The surface that the binder covers on this SCO family protein from Ramlibacter is made of helical stretches and the loops beside them, with hydrophobic, polar and charged side chains all exposed. The binder is a 71-residue minibinder with three helices. All the structures discussed here are models of the two proteins together, and every outcome is computed from those models rather than measured.

The target sequence is: MNRKKALAVSALMLGLALCMPRAWSHGDGHEGHSSKPPASVTGKPVRPVDAQLVDQDGRKLRLASDALADKIVVVGFVYTNCTDICPMVSQTFAQLQASLAPLMEKKVRLVSMTVDPVRDTPARLKEYSAHFEPKAGWLWLTGDVSNVAQALQSFGIHITRPENHPAQILVGDAKSGRWTRLYDVDRPQQVLAKVDELIAAQRATKSAADEGAGREPCNRAAPQALSTGAKPGCVAQPG

The starting binder is: MSRRERRRLRRLKRELRRLYRKYRPRAKTAAFKRSLRQFYRDGMKMKSPRMARSQLNFVRPWAIRKIAAGE

In the starting model, the binder's second helix lies against target His131, Phe132, Pro87 and Thr83. Its third helix runs from the loop carrying target Asp184, Asp186 and Arg187, past Met88 and Gln91, to Glu133. Each variant is made from, and compared with, the best design so far, called the parent.

The variant p.Glu5Asp + p.Met46Phe + p.Asn57Gln scores below the parent. Binder positions 5 and 57 have no lasting contact with the target before or after. Met46, in the loop between the second and third helices, rests on target Met88, whereas Phe46 only grazes Thr83, Asp84, Pro87 and Met88. A rigid ring may settle here less well than a flexible chain, although the three substitutions cannot be separated.

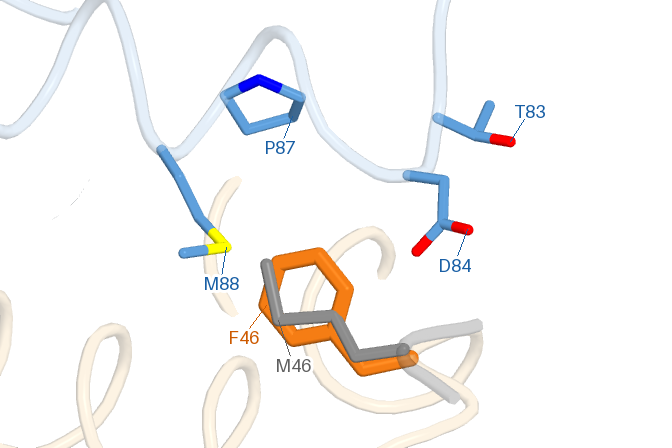
Close-up of p.Met46Phe with the old side chain in gray, the new one in orange, and target Thr83, Asp84, Pro87 and Met88 in blue. The close-ups each come from a single predicted structure, whose polar contacts are dashed; a bond that most other predictions lack is treated as absent in the text.

With p.Gln38Asn, predicted binding is greatly reduced. Gln38, on the binder's second helix, lies against target His131, and the variant cannot be placed on the target with confidence. Asparagine keeps the amide but is one methylene shorter and less suited to a helix, so either reach or helix stability could be the cause.

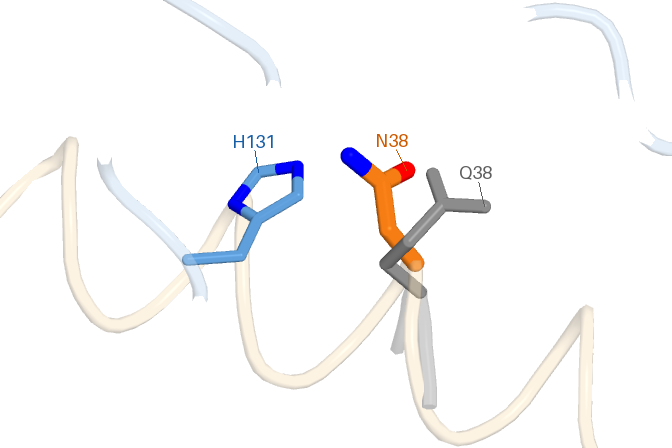
Close-up of p.Gln38Asn beside target His131.

The substitution p.Arg4His leaves predicted binding essentially unchanged. Neither side chain at this first-helix position engages the target consistently. A salt bridge appears elsewhere, between binder Lys47 and target Asp84, without any clear benefit, and the starting design remains the parent.

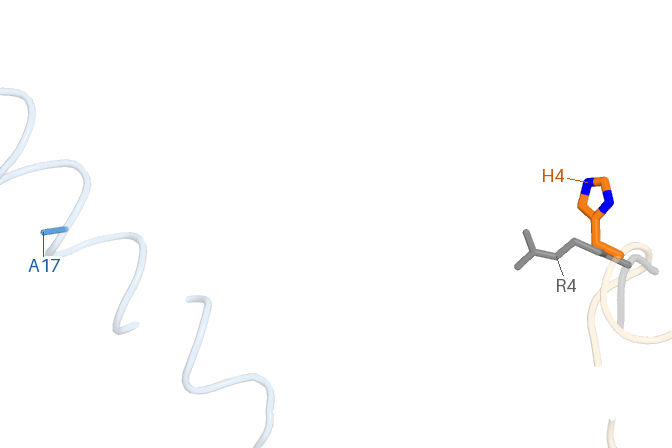
Close-up of p.Arg4His, with target Ala17 drawn.

With p.Gln55Trp, the modelled interaction gets stronger. Gln55, on the third helix, makes a hydrogen bond to target Gln91. Tryptophan instead spreads across Pro87, Met88, Gln91 and Phe132, while neighbouring binder Ser54 picks up a hydrogen bond to Gln91. The broad indole probably helps by covering a largely nonpolar patch that glutamine leaves open, and Gln91 still has a polar partner. This variant becomes the parent.

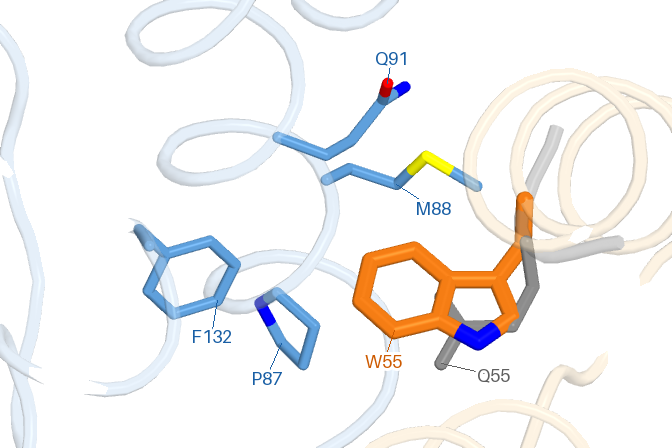
Close-up of p.Gln55Trp among target Pro87, Met88, Gln91 and Phe132.

One helical turn along, p.Phe58Leu scores far below the parent. Phe58 sits against target Gln91 and Phe132, but with leucine the binder shifts, and position 58 meets Met88, Gln91 and Pro188. Binder Trp55 loses Phe132, Ser54 moves from Gln91 to Asp186, and Ser35 bonds to the backbone of His131 instead of its side chain. The aromatic ring seems to hold the helix in register in a way that a smaller hydrophobic group cannot.

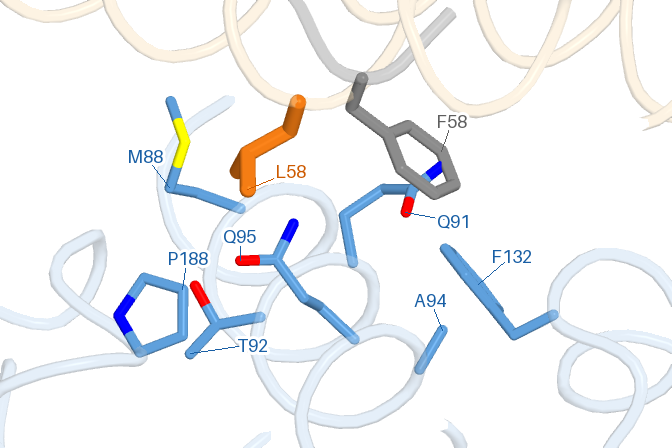
Close-up of p.Phe58Leu with nearby target residues including Met88, Gln91, Phe132 and Pro188.

For p.Ser35Tyr + p.Gln38Asp + p.Met51Leu, predicted binding drops sharply. In the parent, Ser35 hydrogen-bonds to target His131, Gln38 leans on the same residue, and Met51 of the third helix touches Met88. The variant has no reliable docked arrangement, so its contacts cannot be read. Shortening position 38 again is a plausible cause, but so is a bulky ring in place of the small serine, or the branched leucine.

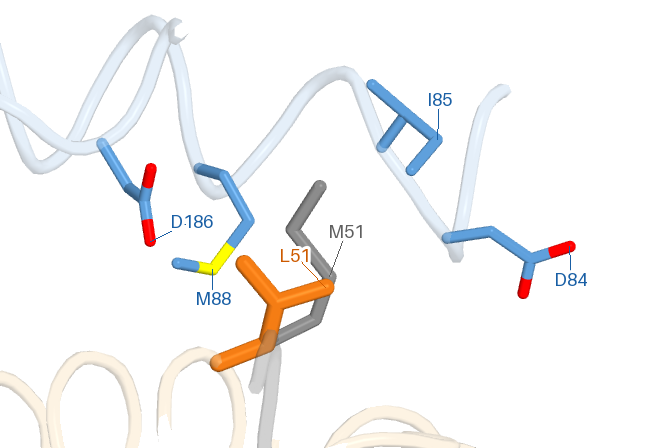
Close-up of p.Met51Leu near target Asp84, Ile85, Met88 and Asp186.

The modelled interaction becomes much weaker with p.Ser54Asp. The binder's serine hydrogen bond to target Gln91 is gone, and the aspartate forms a salt bridge with Arg187 while lying close to the like charge of Asp186. In this parent, the new ion pair apparently does not pay for the repulsion and the lost bond.

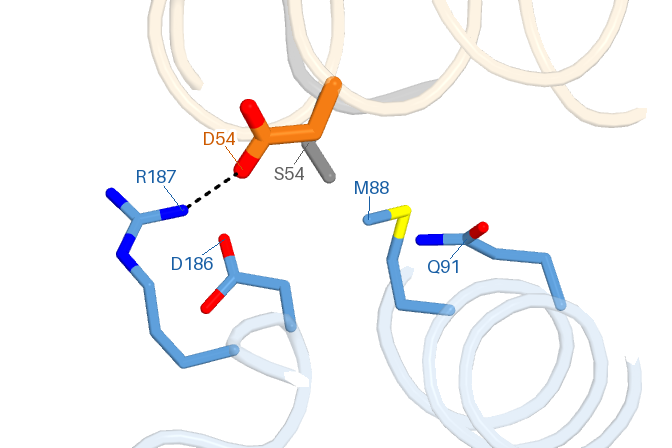
Close-up of p.Ser54Asp with target Met88, Gln91, Asp186 and Arg187.

The combination p.Asp42Gln + p.Lys45Asp + p.Ala52Asp scores well below the parent, by a large margin. Binder Asp42 and Lys45, on the second helix, normally touch target Pro87 and Thr83 respectively, and Ala52 has no steady partner. No dependable complex emerges for the variant. New carboxylates near a surface that already carries Asp84 and Asp186 could be unfavorable, but no single substitution can be blamed.

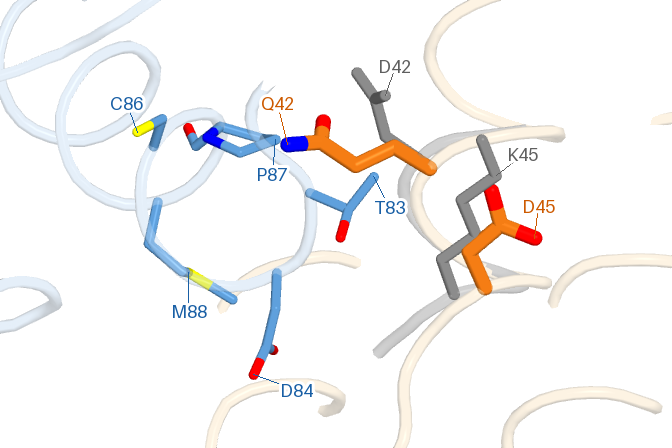
Close-up of p.Asp42Gln and p.Lys45Asp, with the variant laid onto the earlier design's pose near target Thr83, Asp84 and Pro87.

Predicted binding is improved by p.Met51Tyr + p.Ser54Asp + p.Arg60Glu. Where binder Met51 touches target Met88, tyrosine extends over Asp84, Ile85, Met88 and Asp186. Asp54 again pairs with Arg187 close to the charge of Asp186, and now also packs against that aspartate. Position 60 stays clear of the target, and binder Met46 gains contact with Pro87.

The same Asp54 that is costly alone is thus accommodated in this company. Tyrosine, with a ring for the hydrophobic residues and a hydroxyl compatible with the acidic ones, is the likelier explanation, though an indirect effect of Glu60 is not excluded. All three substitutions are carried forward.

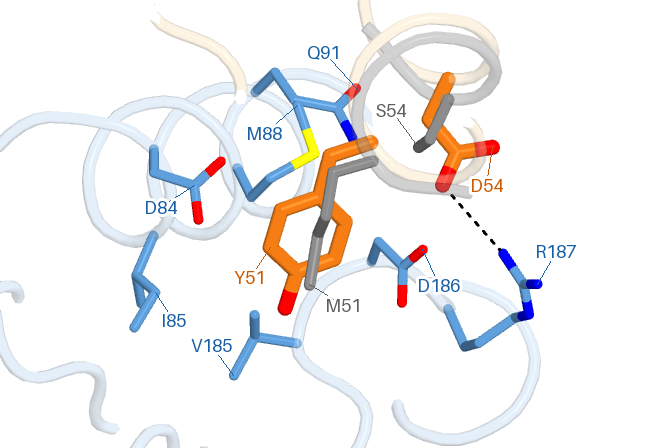
Close-up of p.Met51Tyr and p.Ser54Asp with target residues including Asp84, Ile85, Met88, Asp186 and Arg187.

With p.Met46Leu, the design scores far below its parent. The binder's loop methionine now spans target Asp84, Pro87 and Met88. Leucine keeps Asp84 and Met88 but misses Pro87, and binder Tyr51 comes away from Asp84. Taken with the earlier phenylalanine variant, this suggests that a long, unbranched chain fits here better than other hydrophobic shapes.

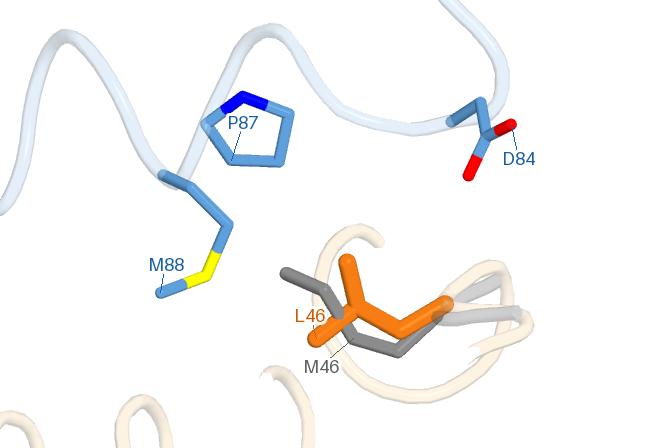
Close-up of p.Met46Leu, with the old binder laid onto the new pose beside target Asp84, Pro87 and Met88.

The substitution p.Trp55Phe makes the modelled interaction much weaker. Binder Trp55 bridges target Pro87, Met88, Gln91 and Phe132, and with phenylalanine the placement of the binder becomes uncertain. Being aromatic is evidently not enough. The smaller ring may fail to span the patch, and it cannot hydrogen-bond to Gln91 as the original glutamine does.

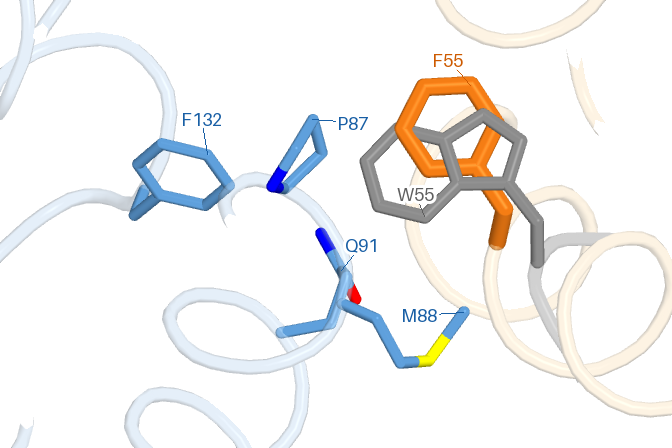
Close-up of p.Trp55Phe among target Pro87, Met88, Gln91 and Phe132.

Predicted binding is greatly reduced by p.Arg34Gln. Both side chains at this second-helix position only brush target His131, so the local contacts do not explain the result. The visible losses lie further along the binder, where Met46 leaves Asp84 and Pro87, and Lys47 leaves Asp84. An effect through overall charge or the seating of the helix is possible but unproven.

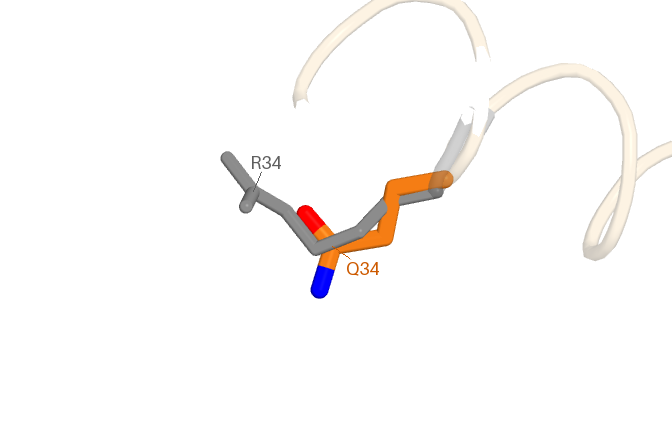
Close-up of p.Arg34Gln, with no target residue near enough to be drawn.

The variant p.Phe58Glu scores far below the parent. In this parent, binder Phe58 covers target Gln91, Ala94 and Phe132, and the glutamate version finds no trustworthy binding position. A carboxylate would be poorly solvated against alanine and phenylalanine. Since leucine also fares badly, the loss of the ring itself is probably part of the cost.

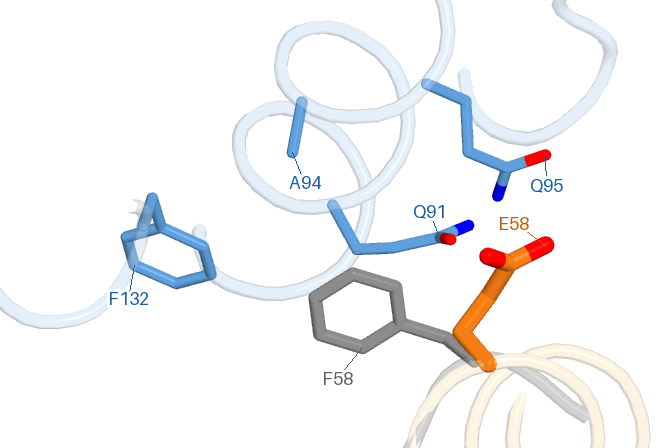
Close-up of p.Phe58Glu, with the variant laid onto the earlier design's pose near target Gln91, Ala94, Gln95 and Phe132.

With p.Arg26Tyr + p.Tyr51Leu + p.Asp54Arg, the modelled interaction weakens greatly. Binder position 26, on the first helix, stays out of the interface. Leu51 retains target Ile85 and Asp186 but gives up Asp84 and Met88. Arg54 reverses the charge pattern, pairing with Asp186 while approaching the like charge of Arg187. The binder shifts, its Met46 loses Pro87 and Met88, and its Arg50 loses the salt bridge to Asp184. Uncovering Met88 may matter, as may a second arginine competing near Arg50, but these effects are confounded.

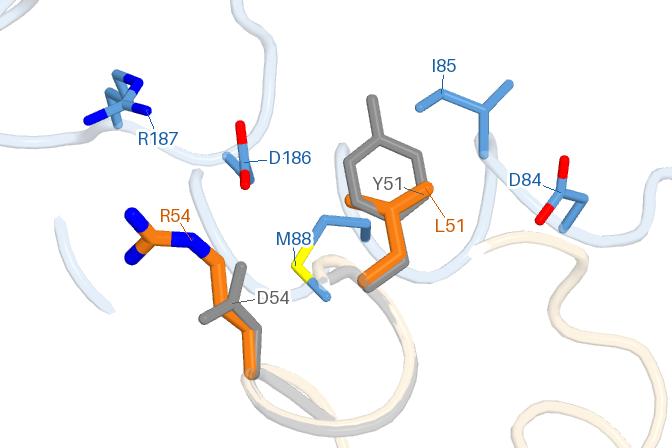
Close-up of p.Tyr51Leu and p.Asp54Arg, with the old binder laid onto the new pose near target Asp84, Ile85, Met88, Asp186 and Arg187.

The substitution p.Asp42Trp scores above the parent. Binder Asp42 touches only target Pro87, while tryptophan keeps that contact and reaches Tyr128, His131 and Phe132. This corner is lined with rings, and an indole presumably suits it much more than a small, charged group does. Binder Met46 lets go of Pro87 and Tyr51 of Ile85, but the exchange is favorable overall, and the variant becomes the parent.

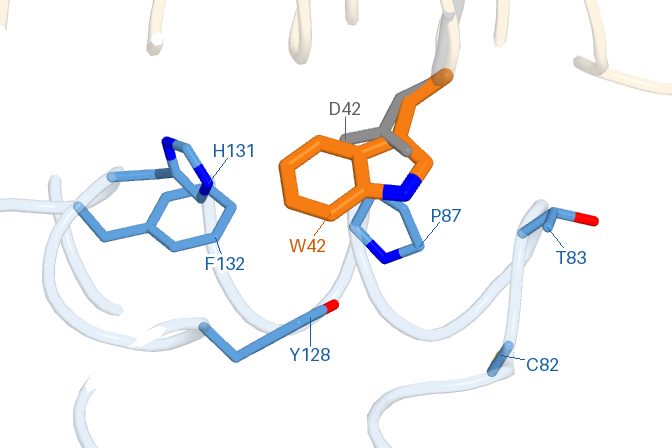
Close-up of p.Asp42Trp with target residues including Pro87, Tyr128, His131 and Phe132.

Predicted binding is about the same with p.Lys66His. Near the end of the binder's third helix, the lysine's salt bridge to target Glu133 gives way to a hydrogen bond from histidine. A polar partner seems sufficient at this edge, and the parent keeps Lys66.

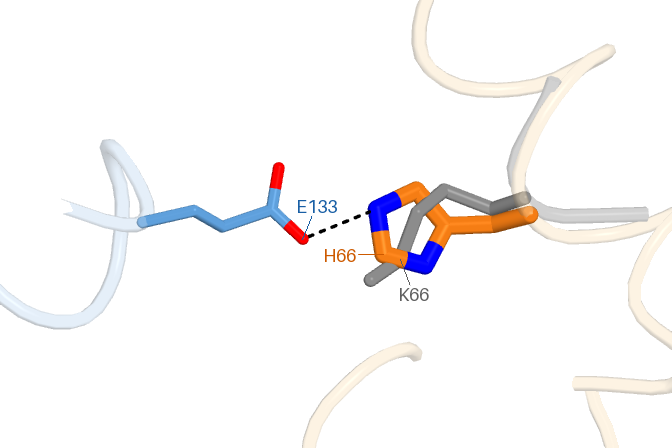
Close-up of p.Lys66His beside target Glu133.

For p.Ser35Lys + p.Arg50Lys + p.Tyr51Arg, the modelled interaction is far weaker. The substitutions replace the binder's hydrogen-bond partner for target His131, the arginine that pairs with Asp184 and Asp186, and the ring over Asp84, Met88 and Asp186. The variant's docking is too uncertain to assign contacts or individual blame. Positive side chains facing the acidic loop do not, by themselves, preserve the modelled interface.

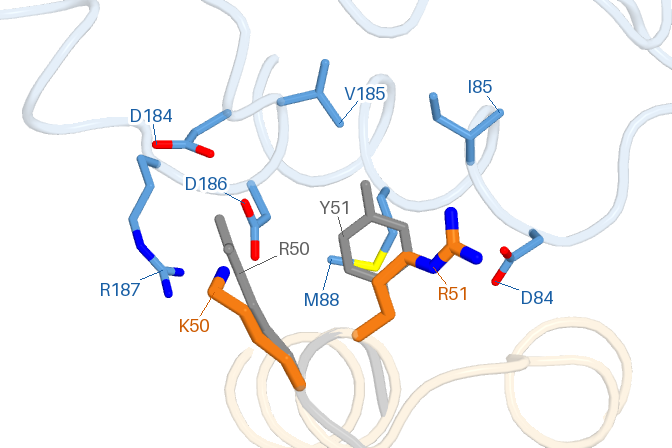
Close-up of p.Tyr51Arg and p.Arg50Lys, with the variant laid onto the earlier design's pose near target Asp84, Met88, Asp184 and Asp186.

With p.Arg50Leu, predicted binding falls steeply. Arg50, early in the binder's third helix, forms salt bridges with target Asp184 and Asp186 despite the nearby Arg187. Leucine makes no lasting contact, and binder Lys47 and Tyr51 both detach from Asp84, including the hydrogen bond from the Lys47 backbone. The arginine appears to anchor this whole end of the interface.

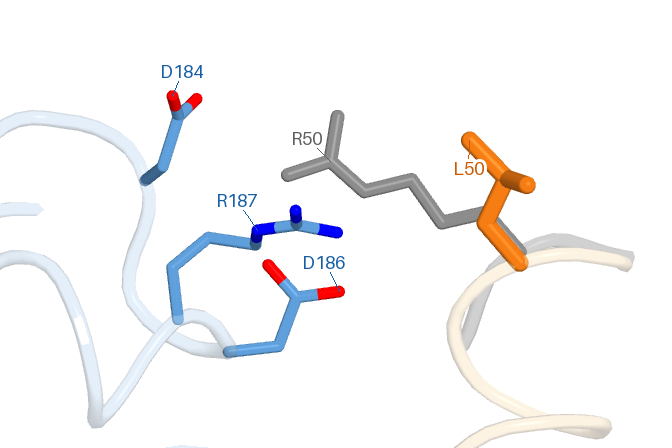
Close-up of p.Arg50Leu with target Asp184, Asp186 and Arg187.

The best design overall is therefore p.Asp42Trp + p.Met51Tyr + p.Ser54Asp + p.Gln55Trp + p.Arg60Glu. It scores far above the starting binder, and its interface is modelled with confidence.

Its sequence is: MSRRERRRLRRLKRELRRLYRKYRPRAKTAAFKRSLRQFYRWGMKMKSPRYARDWLNFVEPWAIRKIAAGE

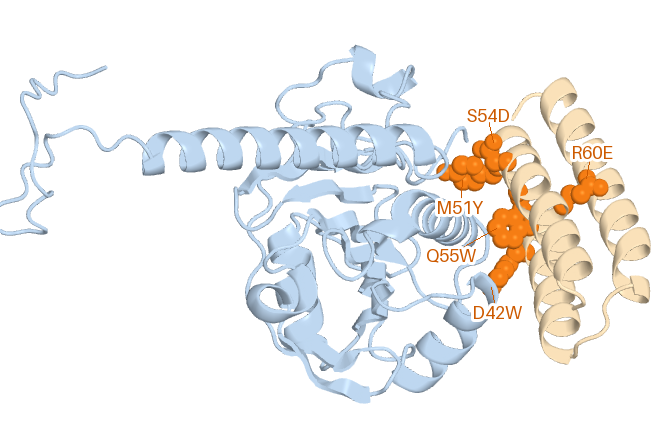
The whole final complex, with the target in pale blue, the binder in pale orange, and side chains that differ from the start as orange spheres.

On this target, the predictions favor broad aromatic cover of the patch around Pro87, Met88, Gln91 and Phe132. That means tryptophan at binder position 55, another at 42 reaching toward Tyr128 and His131, and phenylalanine at 58, supported by the unchanged Phe39. Beside these, they favor a flexible methionine at 46 on Met88 and a full-length glutamine at 38 on His131. Ser35 also bonds to His131, though it is never tested alone.

At the charged end, the predictions favor arginine at binder position 50 for target Asp184 and Asp186, with tyrosine at 51 lying between Met88 and the aspartates. Asp54 can pair with Arg187, but is favored only together with Tyr51 and Glu60. Binder position 66 accepts lysine or histidine opposite Glu133, and Arg34 is worth keeping even though its role is unclear.

The changes to avoid are smaller side chains in place of the rings at 55 and 58, an acid at 58, and a nonpolar residue at 50. Substitutions that look conservative deserve equal caution, since glutamine to asparagine at 38 and methionine to leucine at 46 each bring a large loss in predicted binding.